Replacements in a minibinder against a head-to-tail stopper

The target was the head-to-tail stopper from Streptosporangiaceae, or possibly one domain of it.

Target sequence: MTDRVLEQALADGRREALALMRDTCTIERKSGTSFDPTTGKNTATWAPVYTGPCRVKATAAGNDVQFGEGEATLHKYEIRLPWDAAPEVRREDRVTVTASDDQWVLGRHLEVVDVGFNGTSTARRITVEDRS

Starting binder, 82 residues: SIRREFRRKVAEFLRFSPAERRRRIERARRAGLADEPDAEDFLFIFFGRTGRPDVTVDQILSVFSQEQLMMILNVFLPFLLQ

This is the structural model for those sequences.
């Protein structure tokens, strides 16, 4: 950012992007495993990375997708986080959408497969997949 | 040039009233065209939610890479102008 006016416009845009984040999610990172006596197996344990607002967007139906098979597009979501939230989020983190008008995504465990941000982004954007 | 054509299309869009610009931006958001990251950032930075052109086109041209400007110019701006 090379201009005070542009810095202010970016800050205003980030505030307006945040105002559209009407969903809520949690993001967690695998911290180890523990024995689960209910299943008799070791299961992953998870530590919190982020809880807060987000905006969830499924890949639009009918959009020309780059895949050759159906597995990626029907299970992919793009999630906008506040531009300064969770700078440590990374691949393999787990996202759960805990509040949303989009009933398809609620409660699913989604895996982070890509993280995108640059100095002019109005949101931190992550790509997640439903690997189930 | 990409920069000259970008300026021309933005100038064309700015000739609409503020209310008309808001309606066109809202139409693009309802159509999902504003969900592409570059279009989304362009809208939030340059117009906000209601269309406020207090940032100059030259300032916007200094922010985005040529590839980003091409997407905005060839896909997003034509939709706003239709």
């Amino acid at each position: 950012m090379t201009d005070r006016v542009l810095e202010q416009a970016l800050a205003d845009g980030r505030r307006e992007a945040l105002a559209l984040m009407r969903d809520t999610c949690t993001i967690e990172r695998k911290s180890g495993t523990s024995f689960d006596p209910t299943t008799g197996k070791n299961t992953a344990t998870w530590a919190p990375v982020y809880t807060g607002p987000c905006r969830v967007k499924a890949t639009a139906a009918g959009n020309d997708v780059q895949f050759g098979e159906g597995e990626a597009t029907l299970h992919k979501y793009e999630i906008r986080l506040p531009w300064d939230a969770a700078p440590e989020v990374r691949r393999e983190d787990r996202v759960t959408v805990t509040a949303s008008d989009d009933q398809w995504v609620l409660g699913r465990h989604l895996e982070v497969v890509d993280v995108g941000f640059n100095g002019t982004s109005t949101a931190r954007r992550i790509t997640v997949e439903d690997r189930s | 040039s990409i920069r000259r054509e970008f300026r021309r299309k933005v100038a064309e869009f700015l000739r609409f009233s503020p209310a008309e610009r808001r309606r066109r931006i809202e139409r693009a958001r309802r159509a999902g065209l504003a969900d592409e990251p570059d279009a989304e950032d362009f809208l939030f930075i340059f117009f906000g939610r209601t269309g406020r052109p207090d940032v100059t086109v030259d300032q916007i041209l200094s922010v985005f890479s040529q590839e980003q400007l091409m997407m905005i110019l060839n896909v997003f701006l034509p939709f706003l102008l239709q």

All structures and changes in binding described here were computed, and none was measured.

Round 1 put glutamate in place of binder Asp41 and alanine in place of Gln59. Asp41 had touched target Ser121, hydrogen-bonded to Thr122 and formed a salt bridge with Arg125, while Gln59 had rested on target Val5. The pair was predicted to be severely deleterious. No reliable binding arrangement emerged, perhaps because the longer glutamate fitted this polar site poorly.

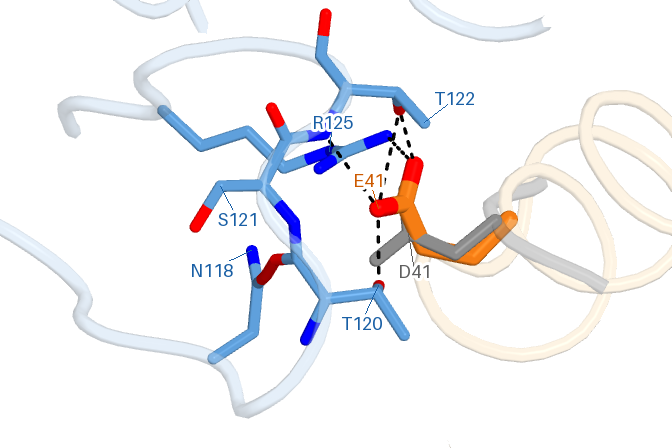
Glutamate in place of Asp41 near target Ser121, Thr122 and Arg125, with the old side chain gray, the new one orange and target residues blue. In every panel, a dashed line is a polar contact in that particular model; the discussion ignores those that don't recur across predictions.

Round 2 tested arginine in place of binder Ile45, which lay against target Ala9, Leu10 and Thr122, and leucine in place of Arg52, which had no stable contact. Binding was predicted to be greatly impaired. The binder could not be placed with confidence, plausibly because a charged group had entered a largely nonpolar patch.

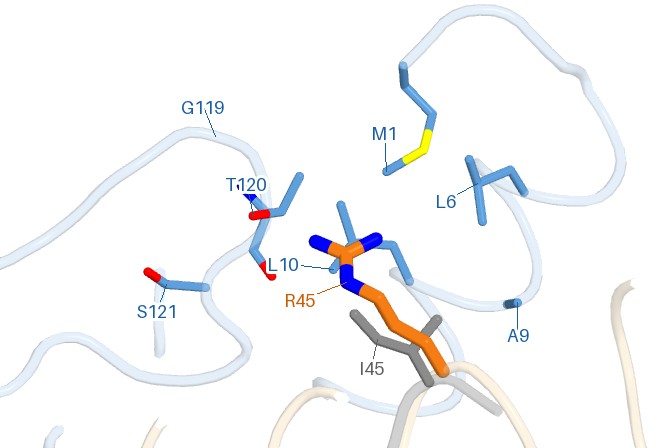
Arginine in place of Ile45, overlaid on the earlier complex near target Leu6, Ala9 and Leu10.

Round 3 introduced leucine in place of binder Arg29, which had no lasting contact, and tyrosine in place of Arg49, which touched target Glu16. Together they were predicted to be beneficial, giving a new best design so far. The binder shifted, with Tyr49 on target Val5 and Ala9 and Leu29 grazing Leu20. Binder Arg22 paired with target Glu16, and binder Glu26 met target Leu20 and Arg22, although binder Asp35 lost several contacts. The new position may have suited the binder's second helix better.

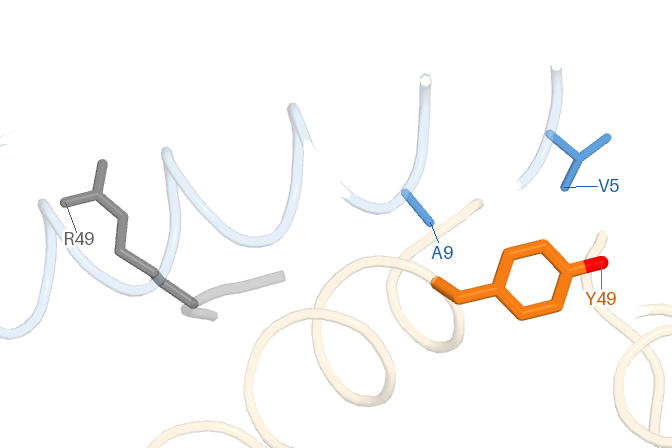
Tyrosine in place of Arg49 near target Val5 and Ala9, with the old binder overlaid on the new arrangement.

Round 4 put arginine in place of binder Glu12, which had no steady contact, and methionine in place of Tyr49, then on target Val5 and Ala9. The result was a predicted gain, and both were carried forward. Arg12 stayed off the target, and Met49 retained Ala9. Binder Arg52 and Val63 gained packing on target Asp12 and Ala9, respectively, while binder Glu40 lost its bridge to Arg125. The slimmer methionine may have let its neighbors settle closer.

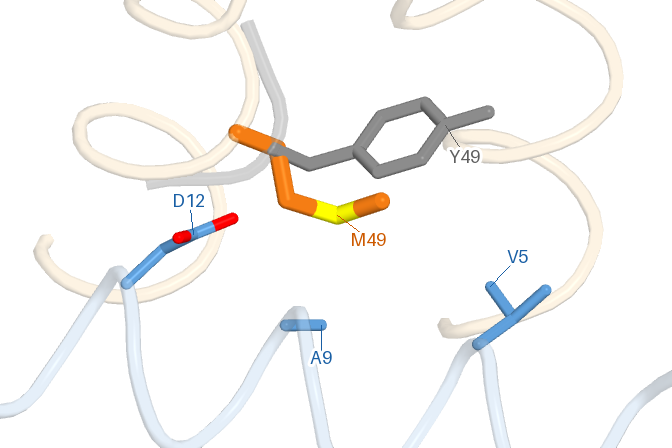
Methionine in place of Tyr49 near target Val5, Ala9 and Asp12.

Round 5 tried tyrosine in place of binder Glu26, which touched target Leu20 and paired with target Arg22, and isoleucine in place of Met49, on target Ala9. The combination was predicted to impair binding. Both new residues kept the nonpolar contacts, but tyrosine could not supply the salt bridge, a possible source of the loss.

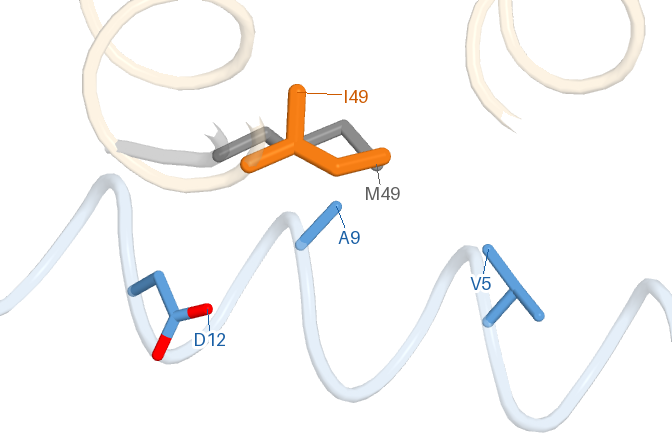
Isoleucine in place of Met49 near target Val5, Ala9 and Asp12.

In round 6, valine went in place of binder Arg52, a salt-bridge partner of target Asp12, and isoleucine in place of Val63, which touched target Leu6 and Ala9. This was predicted to be deleterious. Val52 lay on target Gln8 and Ala9, and Ile63 on Val5 and Leu6. The new packing apparently did not make up for the missing charge pair.

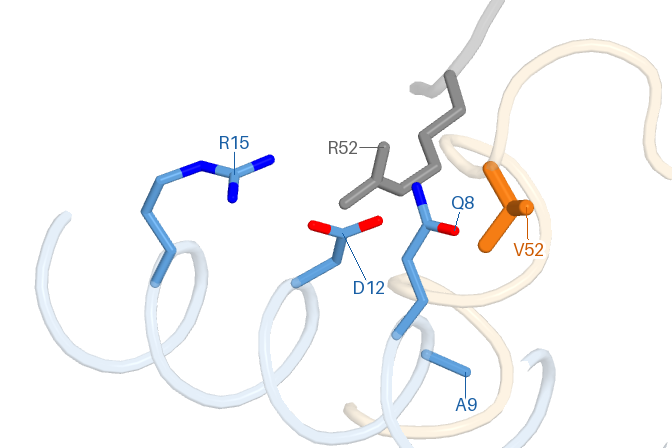
Valine in place of Arg52 near target Gln8, Ala9 and Asp12.

Round 7 combined leucine in place of binder Pro37, which rested on target Arg125, with glutamate in place of Asp41, the partner of Ser121, Thr122 and Arg125. A large loss was predicted. Glu41 preserved the hydrogen bonding to Thr122, but neither new residue held Arg125. This suggested that the site depended on side-chain length and shape as well as charge.

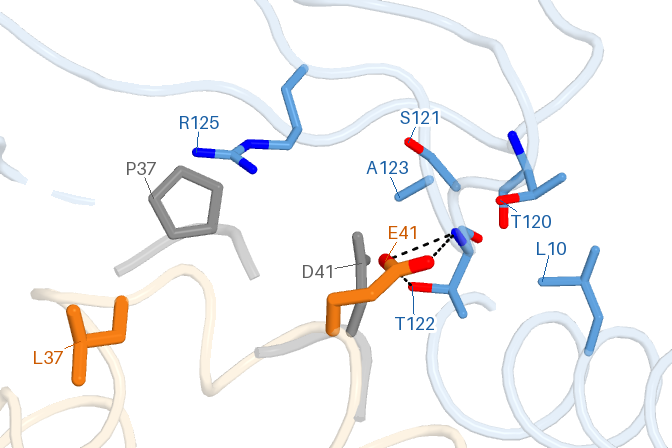
Glutamate in place of Asp41 and leucine in place of Pro37, near target Ser121, Thr122 and Arg125.

Round 8 examined lysine in place of binder Glu40, which formed salt bridges with target Arg55, Lys57 and Arg80, and leucine in place of Phe47, which touched target Glu16. The replacements were predicted to be damaging. Leu47 still reached Glu16, whereas Lys40 lay on Arg80 and close to Lys57, probably turning attraction into repulsion.

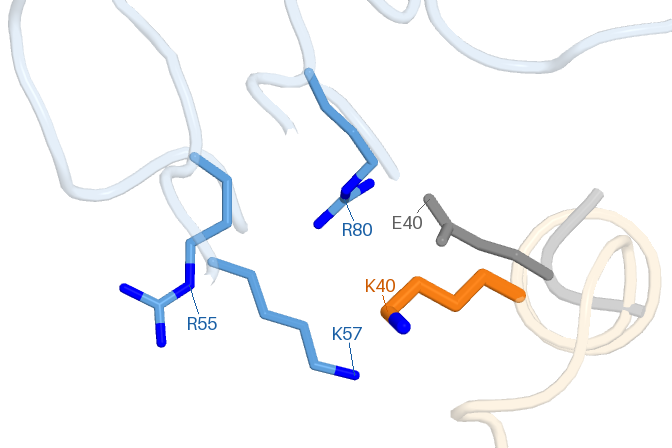
Lysine in place of Glu40 near target Arg55, Lys57 and Arg80.

Round 9 put tyrosine in place of binder Glu40, at the same basic cluster, and glutamate in place of Arg52, opposite target Asp12. They were predicted to be highly damaging. Tyr40 lay against target Ala17, Arg80 and Ala123, Glu52 faced the like charge of Asp12, and binder Val63 lost its packing. Removing favorable charge pairs at both sites was the likely cause.

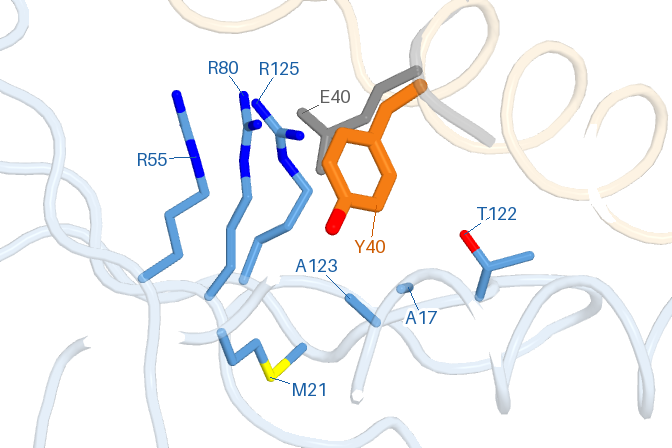
Tyrosine in place of Glu40 near target Ala17, Arg55, Arg80 and Ala123.

Round 10 brought proline in place of binder Glu40 and lysine in place of Arg52, the residues paired with the target's basic cluster and Asp12, respectively. A loss was predicted. Lys52 maintained the bridge to Asp12, but Pro40 only brushed target Arg125, and binder Glu26 lost its contacts. Binder Asp35 picked up target Arg55 and Lys57, seemingly too little to offset the missing glutamate.

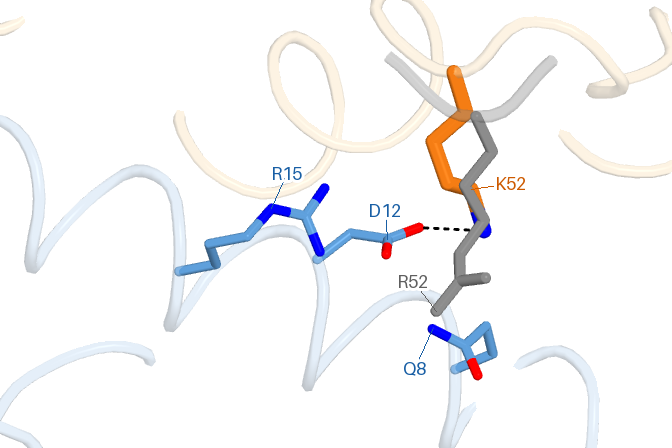
Lysine in place of Arg52 near target Gln8, Asp12 and Arg15.

Round 11 tested methionine in place of binder Leu29, lightly touching target Leu20, and alanine in place of Ile45, on target Ala9, Leu10 and Thr122. These were predicted to impair binding greatly. Met29 lay on target Arg55, and Ala45 reached only Ala9, probably leaving the nonpolar patch underfilled.

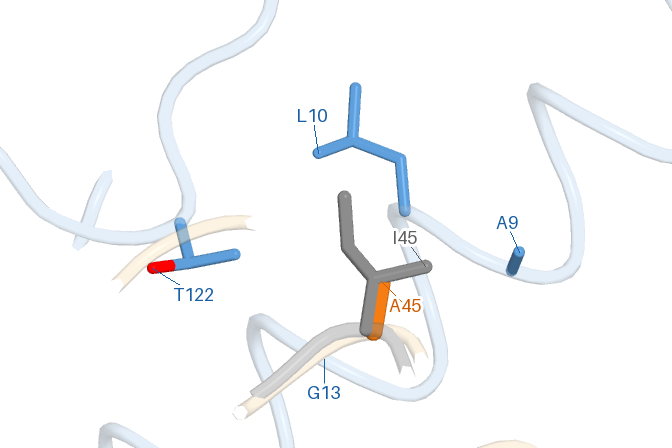
Alanine in place of Ile45 near target Ala9, Leu10 and Thr122.

Round 12 put histidine in place of binder Phe44 and tyrosine in place of Gly48. Phe44 had covered target Gly13, Glu16, Ala17, Leu20 and Thr122, and Gly48 had skimmed Asp12, Gly13 and Glu16. The pair was predicted to be strongly deleterious, and no dependable complex was obtained. Histidine may have been too polar, or tyrosine too bulky where the helices approached closely.

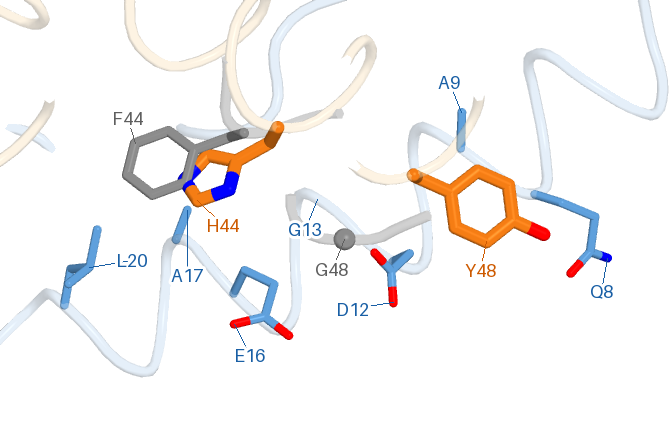
Histidine in place of Phe44 and tyrosine in place of Gly48, near target Asp12, Gly13, Glu16 and Leu20.

Round 13 tried glutamine in place of binder Arg22, which paired with target Glu16 and touched Leu20, and leucine in place of Ala34, which grazed target Lys57. The change was predicted to be neutral, and the best design so far stood. Both new residues made only glancing contacts, while binder Met49 gained target Asp12. The bridge to Glu16 therefore seemed dispensable here.

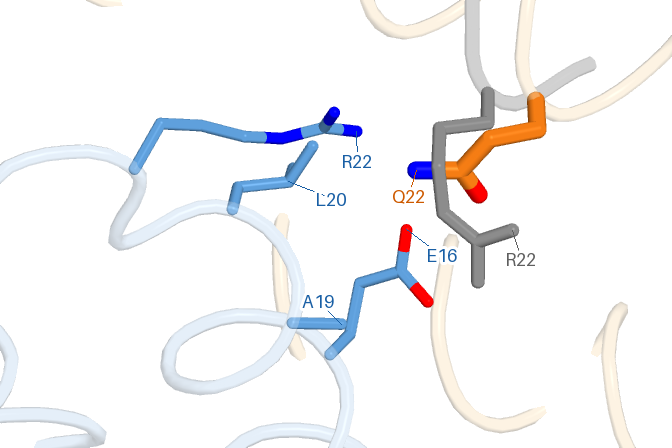
Glutamine in place of binder Arg22 near target Glu16, Leu20 and Arg22.

Round 14 introduced phenylalanine in place of binder Pro37, on target Arg125, and valine in place of Ile45, on target Ala9, Leu10 and Thr122. Binding was predicted to be impaired. Phe37 found no stable partner and Val45 kept only Ala9, suggesting that even a slightly shorter side chain could not span the patch.

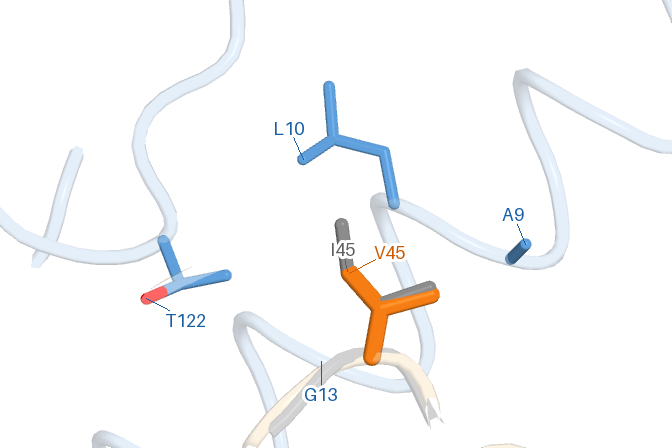
Valine in place of Ile45 near target Ala9, Leu10 and Thr122.

In round 15, lysine went in place of binder Arg22, beside target Glu16 and Leu20, and aspartate in place of Gly48, close to target Asp12, Gly13 and Glu16. The outcome was a large predicted loss, with no trustworthy placement of the binder. Since position 22 had accepted glutamine, the likelier cause was an acid crowded between the target's own acids.

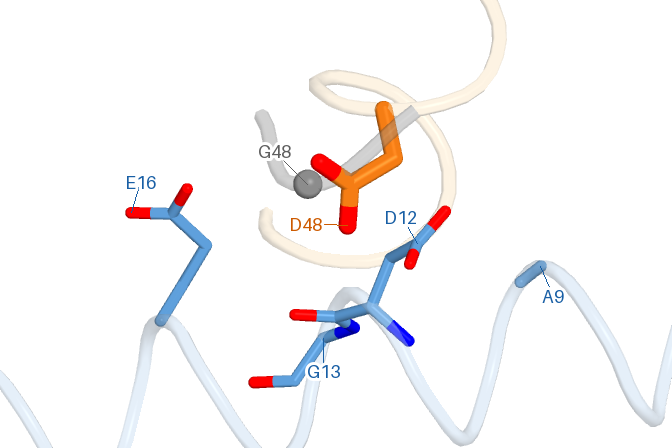
Aspartate in place of Gly48 near target Asp12, Gly13 and Glu16.

Round 16 put isoleucine in place of binder Phe44, which spanned target Gly13, Glu16, Ala17, Leu20 and Thr122, and alanine in place of Phe47, on target Glu16. The pair was predicted to be advantageous and was carried forward. Both kept their predecessors' partners. Binder Ile25 now reached target Leu20, Met49 touched target Asp12, and Glu40 regained its bridge to Arg125 while losing packing on Arg80. The smaller side chains may have allowed a closer fit.

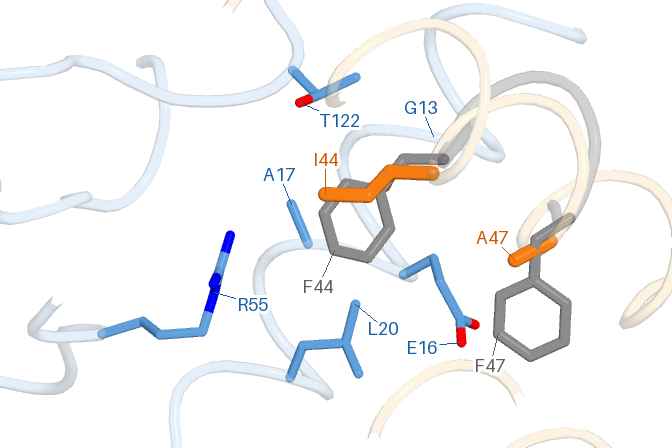
Isoleucine in place of Phe44 and alanine in place of Phe47, near target Gly13, Glu16, Ala17 and Leu20.

Round 17 tested methionine in place of binder Ile25, on target Leu20, and tyrosine in place of Met49, on target Ala9 and Asp12. They were predicted to be severely damaging. Met25 lost Leu20, Tyr49 kept only Ala9, and binder Val63 moved from target Leu6 and Ala9 to Met1. Tyrosine had been part of a predicted gain in round 3, so any misfit probably depended on its surroundings.

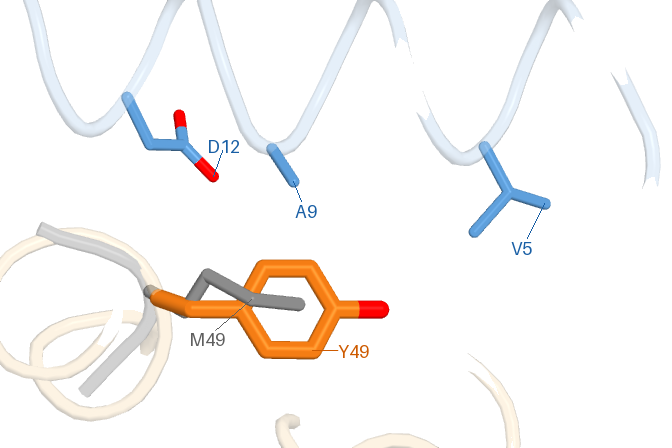
Tyrosine in place of Met49 near target Val5, Ala9 and Asp12.

Round 18 put tryptophan in place of binder Leu29, by then packed on target Leu20, and lysine in place of Met49, on target Ala9 and Asp12. A large loss was predicted. Lys49 formed a salt bridge with Asp12, but Trp29 lay on target Arg55 and Lys57, and binder Arg30 approached the like-charged Arg55. Binder Ile25 lost target Leu20, and Glu40 its bridge to Arg55. The bulky ring may have disturbed more than the new bridge repaid.

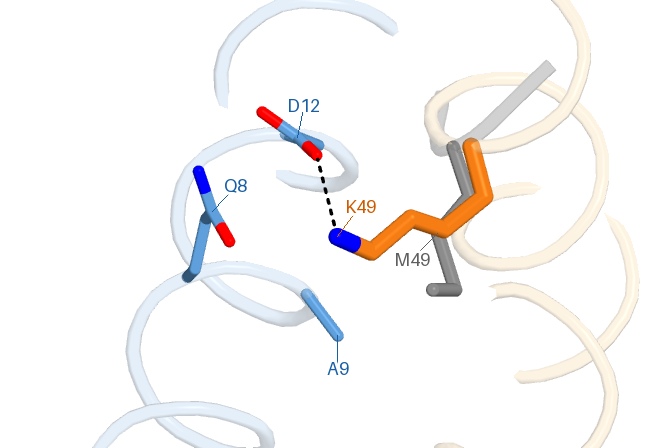
Lysine in place of Met49 near target Gln8, Ala9 and Asp12.

The best design overall came from round 16 and carried Arg12, Leu29, Ile44, Ala47 and Met49. Its interface was modelled with confidence, and its predicted gain over the start was large.

Final binder: SIRREFRRKVARFLRFSPAERRRRIERALRAGLADEPDAEDFLIIFAGMTGRPDVTVDQILSVFSQEQLMMILNVFLPFLLQ

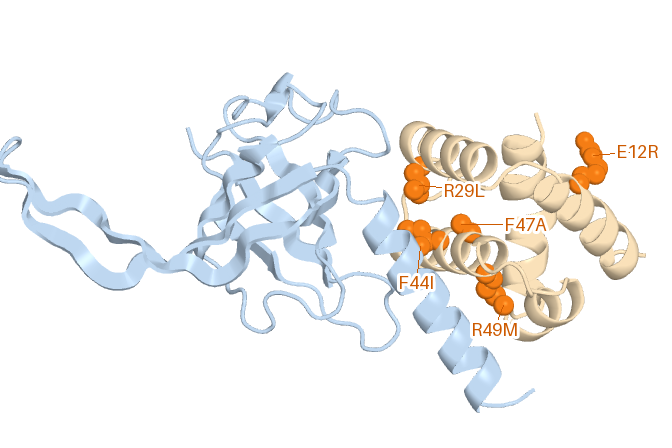
The final complex, with the target pale blue, the binder pale orange and side chains that differ from the start shown as orange spheres.

Because replacements came in pairs, preferences at single positions remained inferences. The predictions favored an interface centered on the binder's third helix, with acids facing the target's basic residues: Glu40 against Arg55, Lys57, Arg80 and Arg125, and the short Asp41 against Thr122 and Arg125. Binder Asp35 and Pro37 supported these at target Lys57 and Arg125, respectively, while binder Arg52 supplied a positive charge for target Asp12.

Along the target's helix, the predictions favored moderately sized nonpolar side chains: binder Ile44 over target Gly13, Ala17 and Leu20, Ile45 and Met49 at Ala9, and Val63 at Leu6. Binder Ile25, Glu26 and Leu29 gathered around target Leu20, with Glu26 also pairing with target Arg22. Alanine sufficed at binder position 47, and Gly48 left room for a backbone hydrogen bond to target Arg15. The predictions argued against removing the acid at binder position 40, lengthening Asp41, shrinking or charging Ile45, adding bulk or negative charge at position 48, and placing large rings at positions 29 or 37.